The target is ferrous iron transport protein A from Bacillota.

Target sequence: MHHADTVTPENCHTHSAGGPRVPLSFVRAGKEATVQSVSGKDETKRFLGSLGLVEGAHVCVISEMNGDVIVKVKGTRVAISKSMARRVMTV

Starting nanobody, numbered sequentially along the chain: DVQLVESGGGVVQPGGSLRLSCVASGYSISDFIMGWYRQAPGKEREKVAHIDGFGDTDYADSAKGRFTISRDESKNTVYLQMNSLRPEDTAAYYCRALHQFGAIFYWGQGTLVTVSS

In silico complex, binder last:
Amino acid sequence: MHHADTVTPENCHTHSAGGPRVPLSFVRAGKEATVQSVSGKDETKRFLGSLGLVEGAHVCVISEMNGDVIVKVKGTRVAISKSMARRVMTV
Amino acid sequence: DVQLVESGGGVVQPGGSLRLSCVASGYSISDFIMGWYRQAPGKEREKVAHIDGFGDTDYADSAKGRFTISRDESKNTVYLQMNSLRPEDTAAYYCRALHQFGAIFYWGQGTLVTVSS
């Protein structure tokens, strides 16, 4: 089946609560996750916070390709590089 | 209204080098995940390299060790230095800008690279 596994649903499923702690880069498209922590220098944390990626934020992974992710947070789509997604721990 | 203009493509012999440039207008490249992609005849477009606003890079396996992505914010330009070129590197090379806020993609028109004897 062409592209069935890469098609991001319009809404995320809400069932990922209580799963293992993983970097955002490991969260599959179509899954919701909650930001547990953001690592890195203050500049990095401030940048990710400006995109809505702060402790306790709910994020929906829309698309993932080669570690880069497009997420929906507070109704806004944002793109997160592979490097930055690794700095965002989720549950 | 982001425009991306690639240049630097051409015909080169195996083992040669080329430097591609992608000049962006409209917005600062620091707000984007910039990238180079390529499409060979009869194949799908594939990632070559990405660079984010903090300068962190990521390469496809086919590019590692031979290609280097870099950026110059003062010129609003992203580069792809391609060394040790092989015939299988023959493709149209496209610059891509992925705006981090809103997650909107922009593509350049492409520049052709031909590696042949």

Nothing here was measured in an experiment: structures and binding effects alike are computational predictions.

## D58Q+H99V

With D58Q+H99V, the binder is predicted to bind the target far less readily. In the starting design, D58 in the binder's CDR2 loop forms a salt bridge with target K82, while H99 in CDR3 only grazes target A79. The variant cannot be placed reliably on the target, and either edit could be responsible. The starting design remains the template, the best design so far and the one on which the next edits are made.

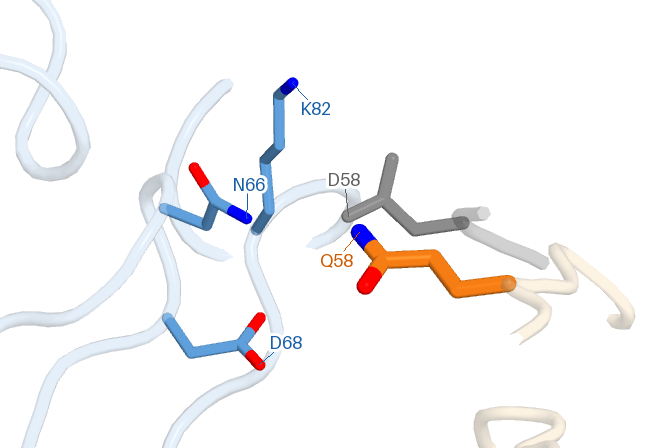
D58Q near target N66, D68 and K82, with the old side chain in gray, the new one in orange and target residues in blue. Throughout, dashed lines are the polar contacts of just the one model drawn; the text counts only contacts that most of the models share.

## G102T

Predicted binding improves under G102T. The glycine in CDR3 makes a backbone-to-backbone hydrogen bond with R77, on a target strand, whereas threonine only brushes that residue. Next door, however, binder F101 gains contact with target F47. The less flexible threonine may favor a loop shape that brings these aromatic rings together, outweighing the lost bond. G102T joins the template.

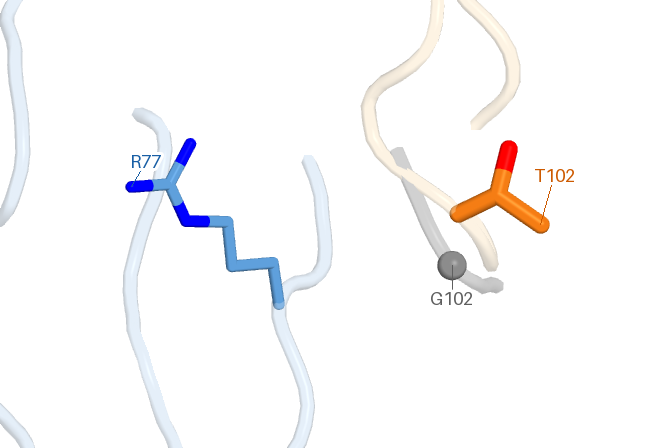
G102T beside target R77.

## Q100A

What Q100A does to predicted binding, relative to the template, is improve it. The CDR3 glutamine rests against target F47 and shares a backbone hydrogen bond with target A79. Alanine gives up the F47 contact but keeps the bond, which suggests that the backbone does the essential work here. A polar amide may also be costly to hold against such a nonpolar surface. Q100A is carried forward.

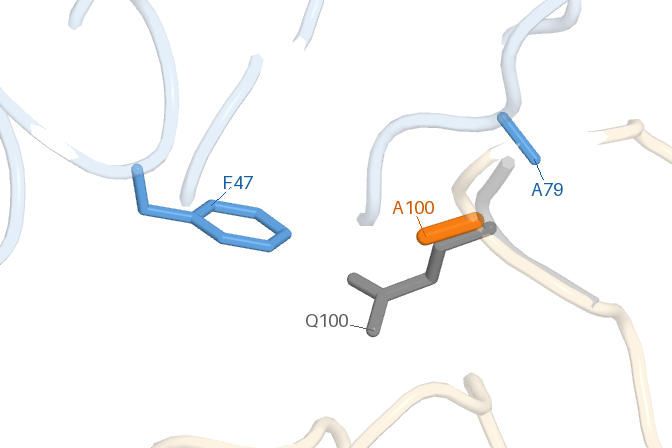
Q100A with target F47 and A79.

## A100W

If you make A100W, predicted binding stays about where it is. Tryptophan retains the backbone bond to target A79 and spreads across target F47, L51, I80, S81 and M84, while binder F54 loses contact with target T44. There is evidently room for a large ring in the model, but the added contact brings no clear benefit. The template keeps alanine.

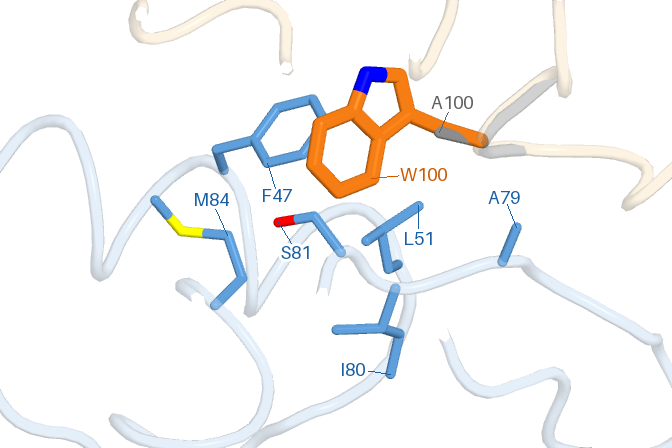
A100W among target F47, L51, A79, I80, S81 and M84.

## F54K+D56R

Applied to this binder, F54K+D56R is predicted to be highly detrimental. In the template's CDR2, F54 lies against target E43, T44, F47 and M84, and D56 forms a hydrogen bond with target S83 and a salt bridge with target R87.

The variant has no dependable bound structure and is dropped. Both edits are plausible causes: one brings a charge to a largely nonpolar patch, and the other sets a positive side chain opposite the target's positive R87.

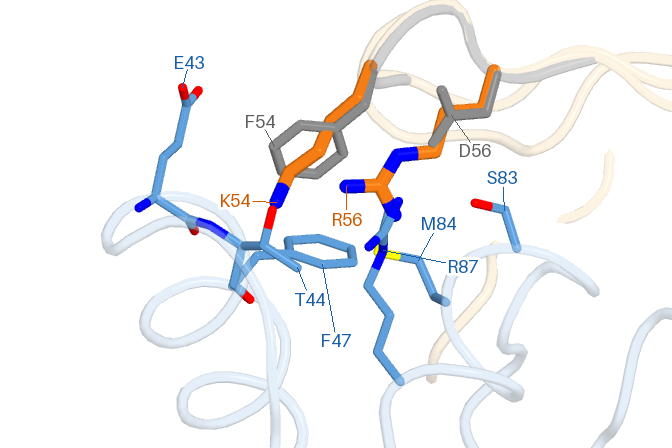
F54K+D56R laid onto the earlier design's pose, with target E43, T44, F47, S83, M84 and R87.

## F54K

Carrying F54K alone, the binder is again expected to bind far less readily. The ring's contacts with the target helices give way to an uncertain binding position. The lysine is therefore enough to cause a large loss, probably because target F47 and M84 need a nonpolar partner. The effect of D56R by itself remains unknown, and the template is unchanged.

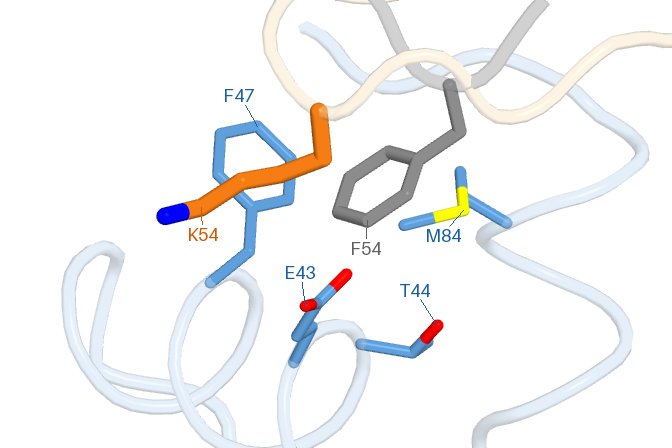
F54K near target E43, T44, F47 and M84.

## A100T

Under A100T, modelled binding is essentially preserved. Threonine keeps the backbone bond to target A79 and adds contact with target F47. Alanine, threonine and tryptophan thus fare similarly despite their different sizes, so glutamine's disadvantage is unlikely to come from bulk alone. A100 stays in the template.

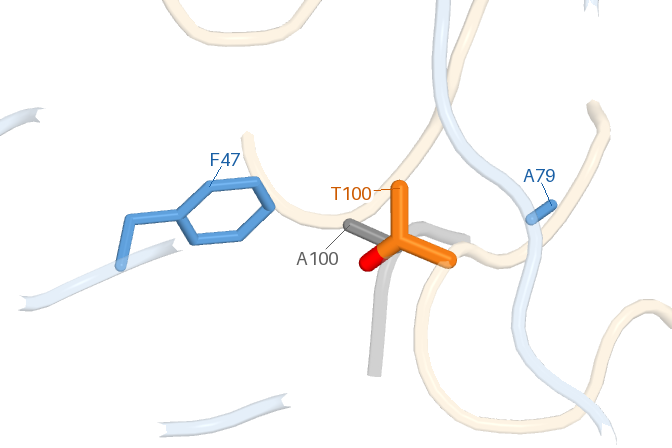
A100T beside target F47 and A79.

## F101I

The predicted effect of F101I, relative to the template, is a sharp reduction in binding. This CDR3 phenylalanine covers F47, S50 and L51 on a target helix. Isoleucine makes only glancing contact with target L51, R77 and V78, and binder F54 also loses target T44. Being hydrophobic seems insufficient here, as the shorter, branched side chain lacks the ring's reach and flat face. The edit is not kept.

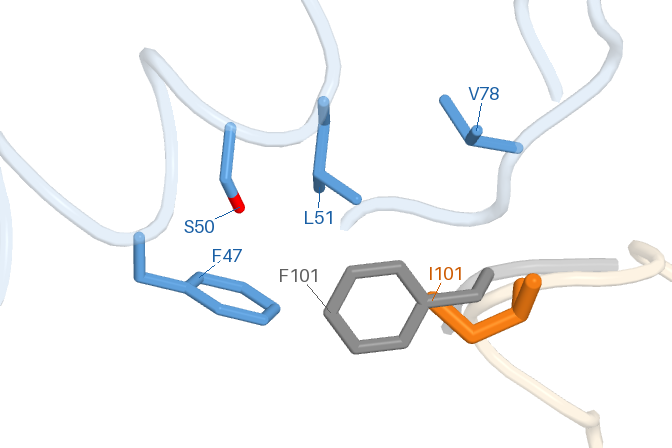
F101I with target F47, S50, L51 and V78.

## F54L

Make F54L, and computed binding hardly moves. Leucine holds on to target E43, T44 and M84 but loses F47, while binder D52 gains contact with target M84. Set beside the lysine result, this suggests that binder position 54 needs a hydrophobic side chain, though not necessarily an aromatic one. The template retains phenylalanine.

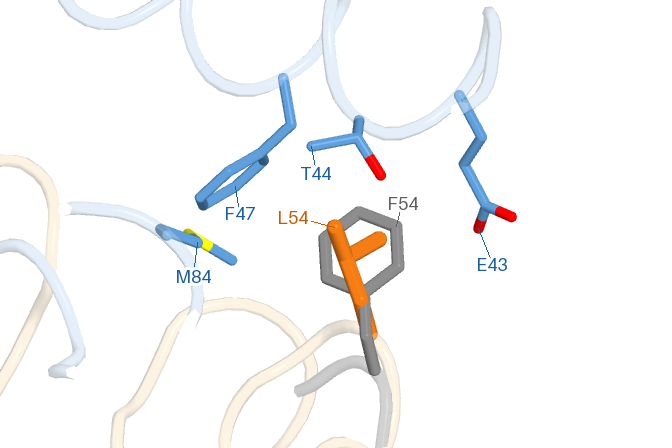
F54L against target E43, T44, F47 and M84.

## L98Y

L98Y is predicted to be very damaging to binding. The leucine, in CDR3, sits against A79 on the target strand that pairs with the binder's backbone. With tyrosine, no trustworthy docked arrangement emerges, so there are no new contacts to explain the loss. One possibility is that the longer, rigid ring does not fit so close to the strand. Leucine stays.

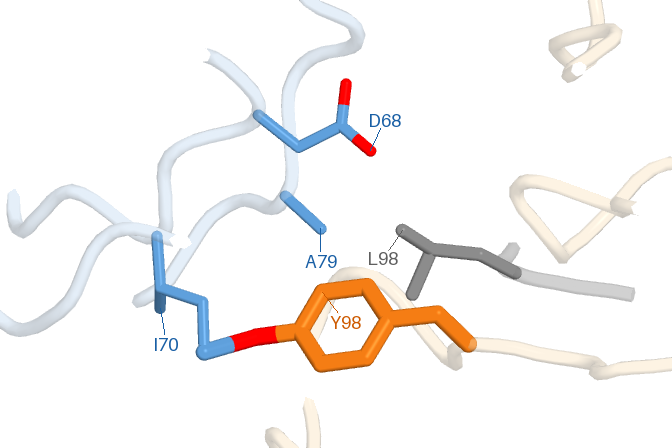
L98Y near target D68, I70 and A79.

## G53P+D58E

With G53P+D58E in CDR2, the binder is predicted to bind more readily. G53 has no consistent contact with the target, but proline nestles against target F47 and M84. At position 58, the salt bridge to target K82 disappears, and glutamate only skims the target loop at N66 and G67.

The surroundings adjust too. Binder K47 gains a salt bridge with target D68, binder H50 trades its hydrogen bond to D68 for contact with target G67, and binder D52 reaches target M84. Binder I33 loses target D68 and A79. Proline may help by covering nonpolar surface and stiffening the loop, but neither edit is tested alone, so the gain belongs to the pair. Both enter the template.

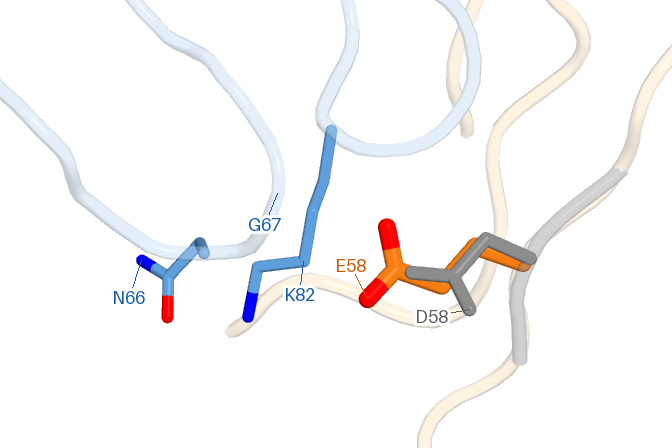
D58E with target N66, G67 and K82.

## F101W

Binding under F101W is predicted to be impaired. Tryptophan still meets target S50 and L51 but loses the phenylalanine's contact with target F47. The setback is smaller than with isoleucine earlier, consistent with a site that prefers an aromatic ring and fits the smaller one better. The template keeps F101.

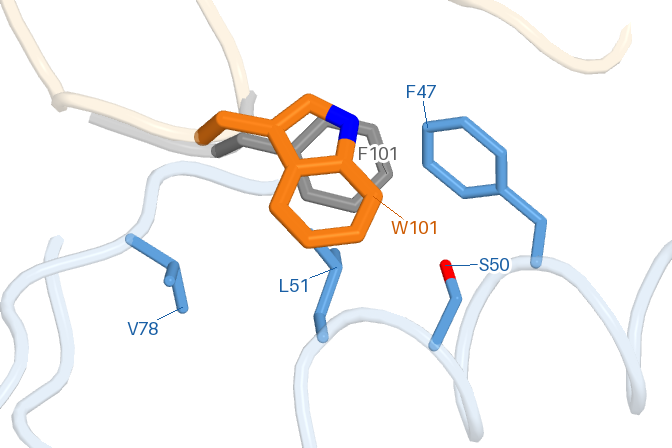
F101W beside target F47, S50, L51 and V78.

## D31G+P53K

What D31G+P53K does to predicted binding is reduce it greatly. D31, in CDR1, has only a faint contact with target F47, and glycine has no steady one. Lysine at binder position 53 still reaches target F47 but gives up proline's contact with M84.

Elsewhere, binder D52 also loses target M84, and binder F54 exchanges target L48 for E43. Binder H50 leaves target G67 and recovers its hydrogen bond to D68, while binder E58 meets target K82. A charge at the nonpolar patch could explain the loss, though added flexibility from glycine may contribute. Neither edit is kept.

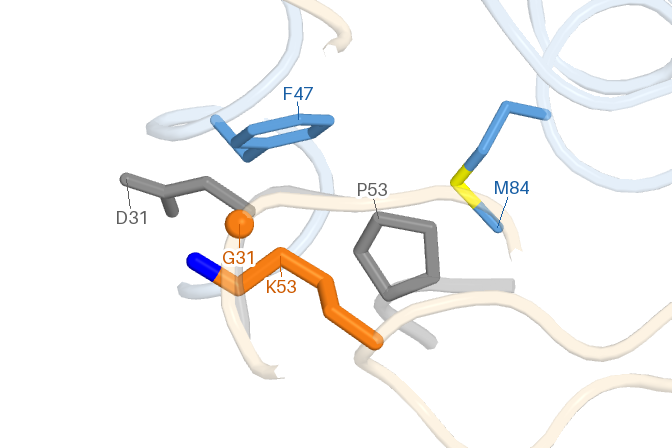
D31G+P53K near target F47 and M84.

## F101A+A103V

If you make F101A+A103V, predicted binding goes down steeply. Alanine at 101 replaces the ring's hold on target F47, S50 and L51 with marginal contacts to L51, R77 and V78. Valine at 103 keeps target I70, R77 and V78 and adds A79, and binder A100 picks up target L51. The other edits at 101 make the missing ring the likelier cause, although valine's own effect is not isolated. The template stays as it is.

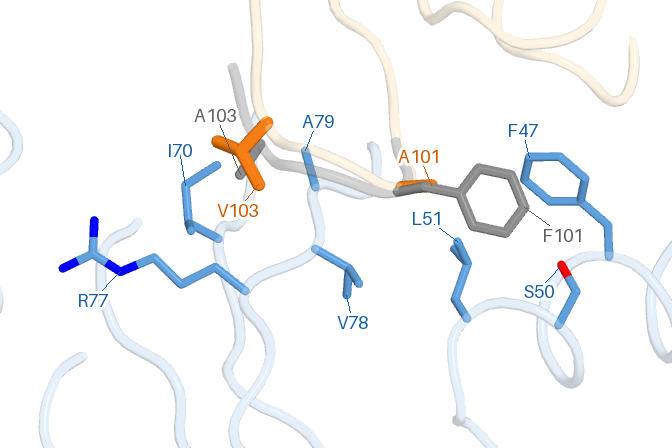
F101A+A103V with target F47, S50, L51, I70, R77, V78 and A79.

## F54L alongside P53

Applied to the template that now carries P53, F54L is predicted to be roughly neutral. Phenylalanine here touches target T44, F47, L48, M84 and R87, and leucine keeps all but L48. Binder H50, P53 and A100 lose their contacts with target G67, M84 and F47 respectively, at little apparent cost. Leucine again looks like an adequate hydrophobic substitute, but without a gain, F54 remains.

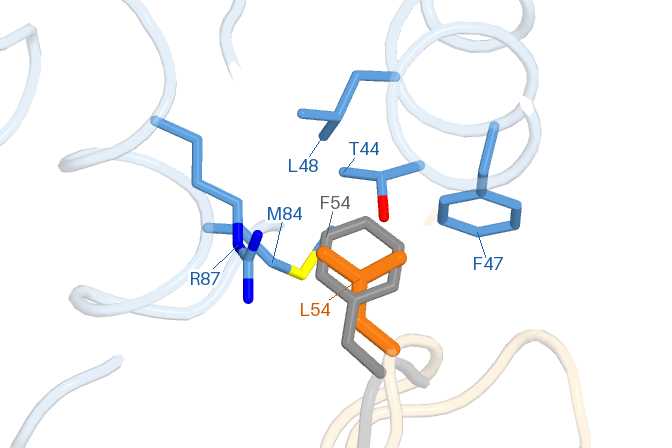
F54L among target T44, F47, L48, M84 and R87.

## F101I alongside P53 and E58

Given F101I, the current template is expected to bind far less readily. Where phenylalanine lies along target F47, S50 and L51, isoleucine leaves the binder with no well-defined position on the target. The preference for the ring thus holds both before and after the CDR2 changes, and F101 is retained.

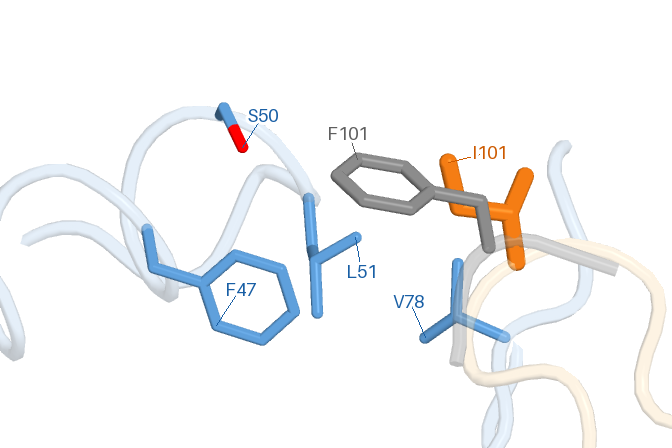
F101I near target F47, S50, L51 and V78.

## D31H

Computed binding is about the same under D31H. Aspartate and histidine both make only fleeting contact with target F47. This CDR1 position probably lies too near the rim of the interface for the swap to matter much. The template keeps D31.

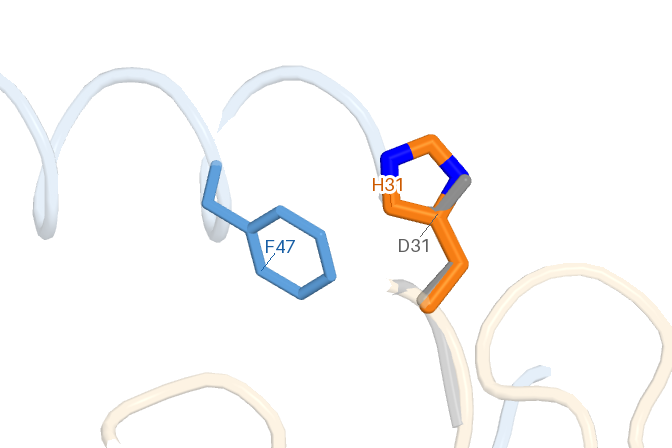
D31H beside target F47.

## D56L

Relative to the template, D56L cuts predicted binding severely. Aspartate supplies a hydrogen bond to target S83 and a salt bridge to target R87. Leucine touches target S83 and M84 but can make neither polar interaction. Binder D52 and P53 also lose target M84, and binder F54 loses target L48.

A contact from binder I33 to target A79 and a hydrogen bond from binder E58 to target S83 do not compensate. This part of the target helix appears to need an acidic partner, even with a hydrophobic patch next door. The edit is dropped.

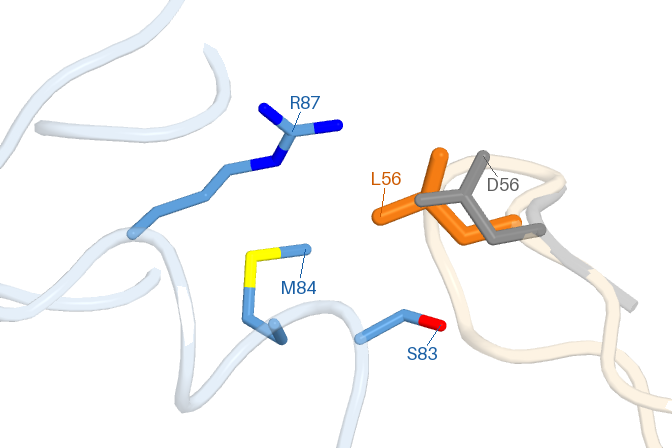
D56L with target S83, M84 and R87.

## The final design

The best design carries G53P+D58E+Q100A+G102T. It is predicted to bind far better than the starting nanobody, and its interface is modelled with confidence.

Final sequence: DVQLVESGGGVVQPGGSLRLSCVASGYSISDFIMGWYRQAPGKEREKVAHIDPFGDTEYADSAKGRFTISRDESKNTVYLQMNSLRPEDTAAYYCRALHAFTAIFYWGQGTLVTVSS

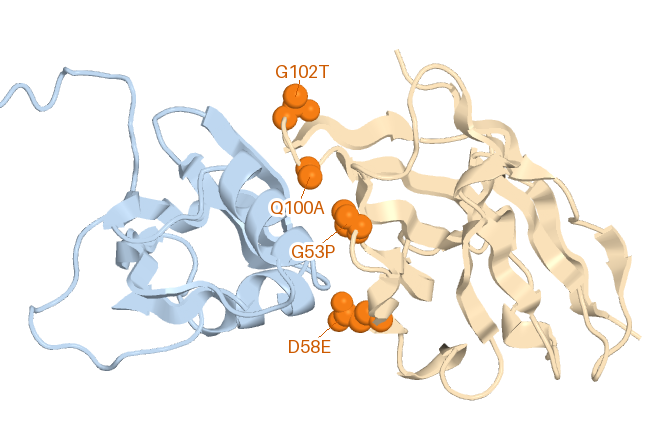
The whole final complex, with the target in pale blue, the binder in pale orange and side chains that differ from the start as orange spheres.

## What this target wants from a binder

The predictions favor nonpolar cover for the target's helical surface around F47, L51 and M84. From CDR3, phenylalanine at 101 does this best among the residues tried, with tryptophan worse and isoleucine much worse. From CDR2, position 54 takes phenylalanine or leucine, and P53 extends the contact, although its predicted benefit is seen only together with E58. Every variant that brings lysine to this patch fares much worse.

Beside the patch, the predictions favor matching polar groups, most clearly binder D56 facing target S83 and R87, where leucine is a poor substitute. The final model also has binder D52 hydrogen-bonded to target S81, and binder K47 and R96 in salt bridges with target D68, though no edit tests these.

Along the target strand, the favored arrangement keeps the backbone bond from binder position 100 to target A79, with alanine, threonine or tryptophan rather than glutamine. Threonine is preferred to glycine at 102, and leucine strongly preferred to tyrosine at 98. Avoid adding bulk simply to touch more of the target: in these predictions, more contact does not reliably mean better binding.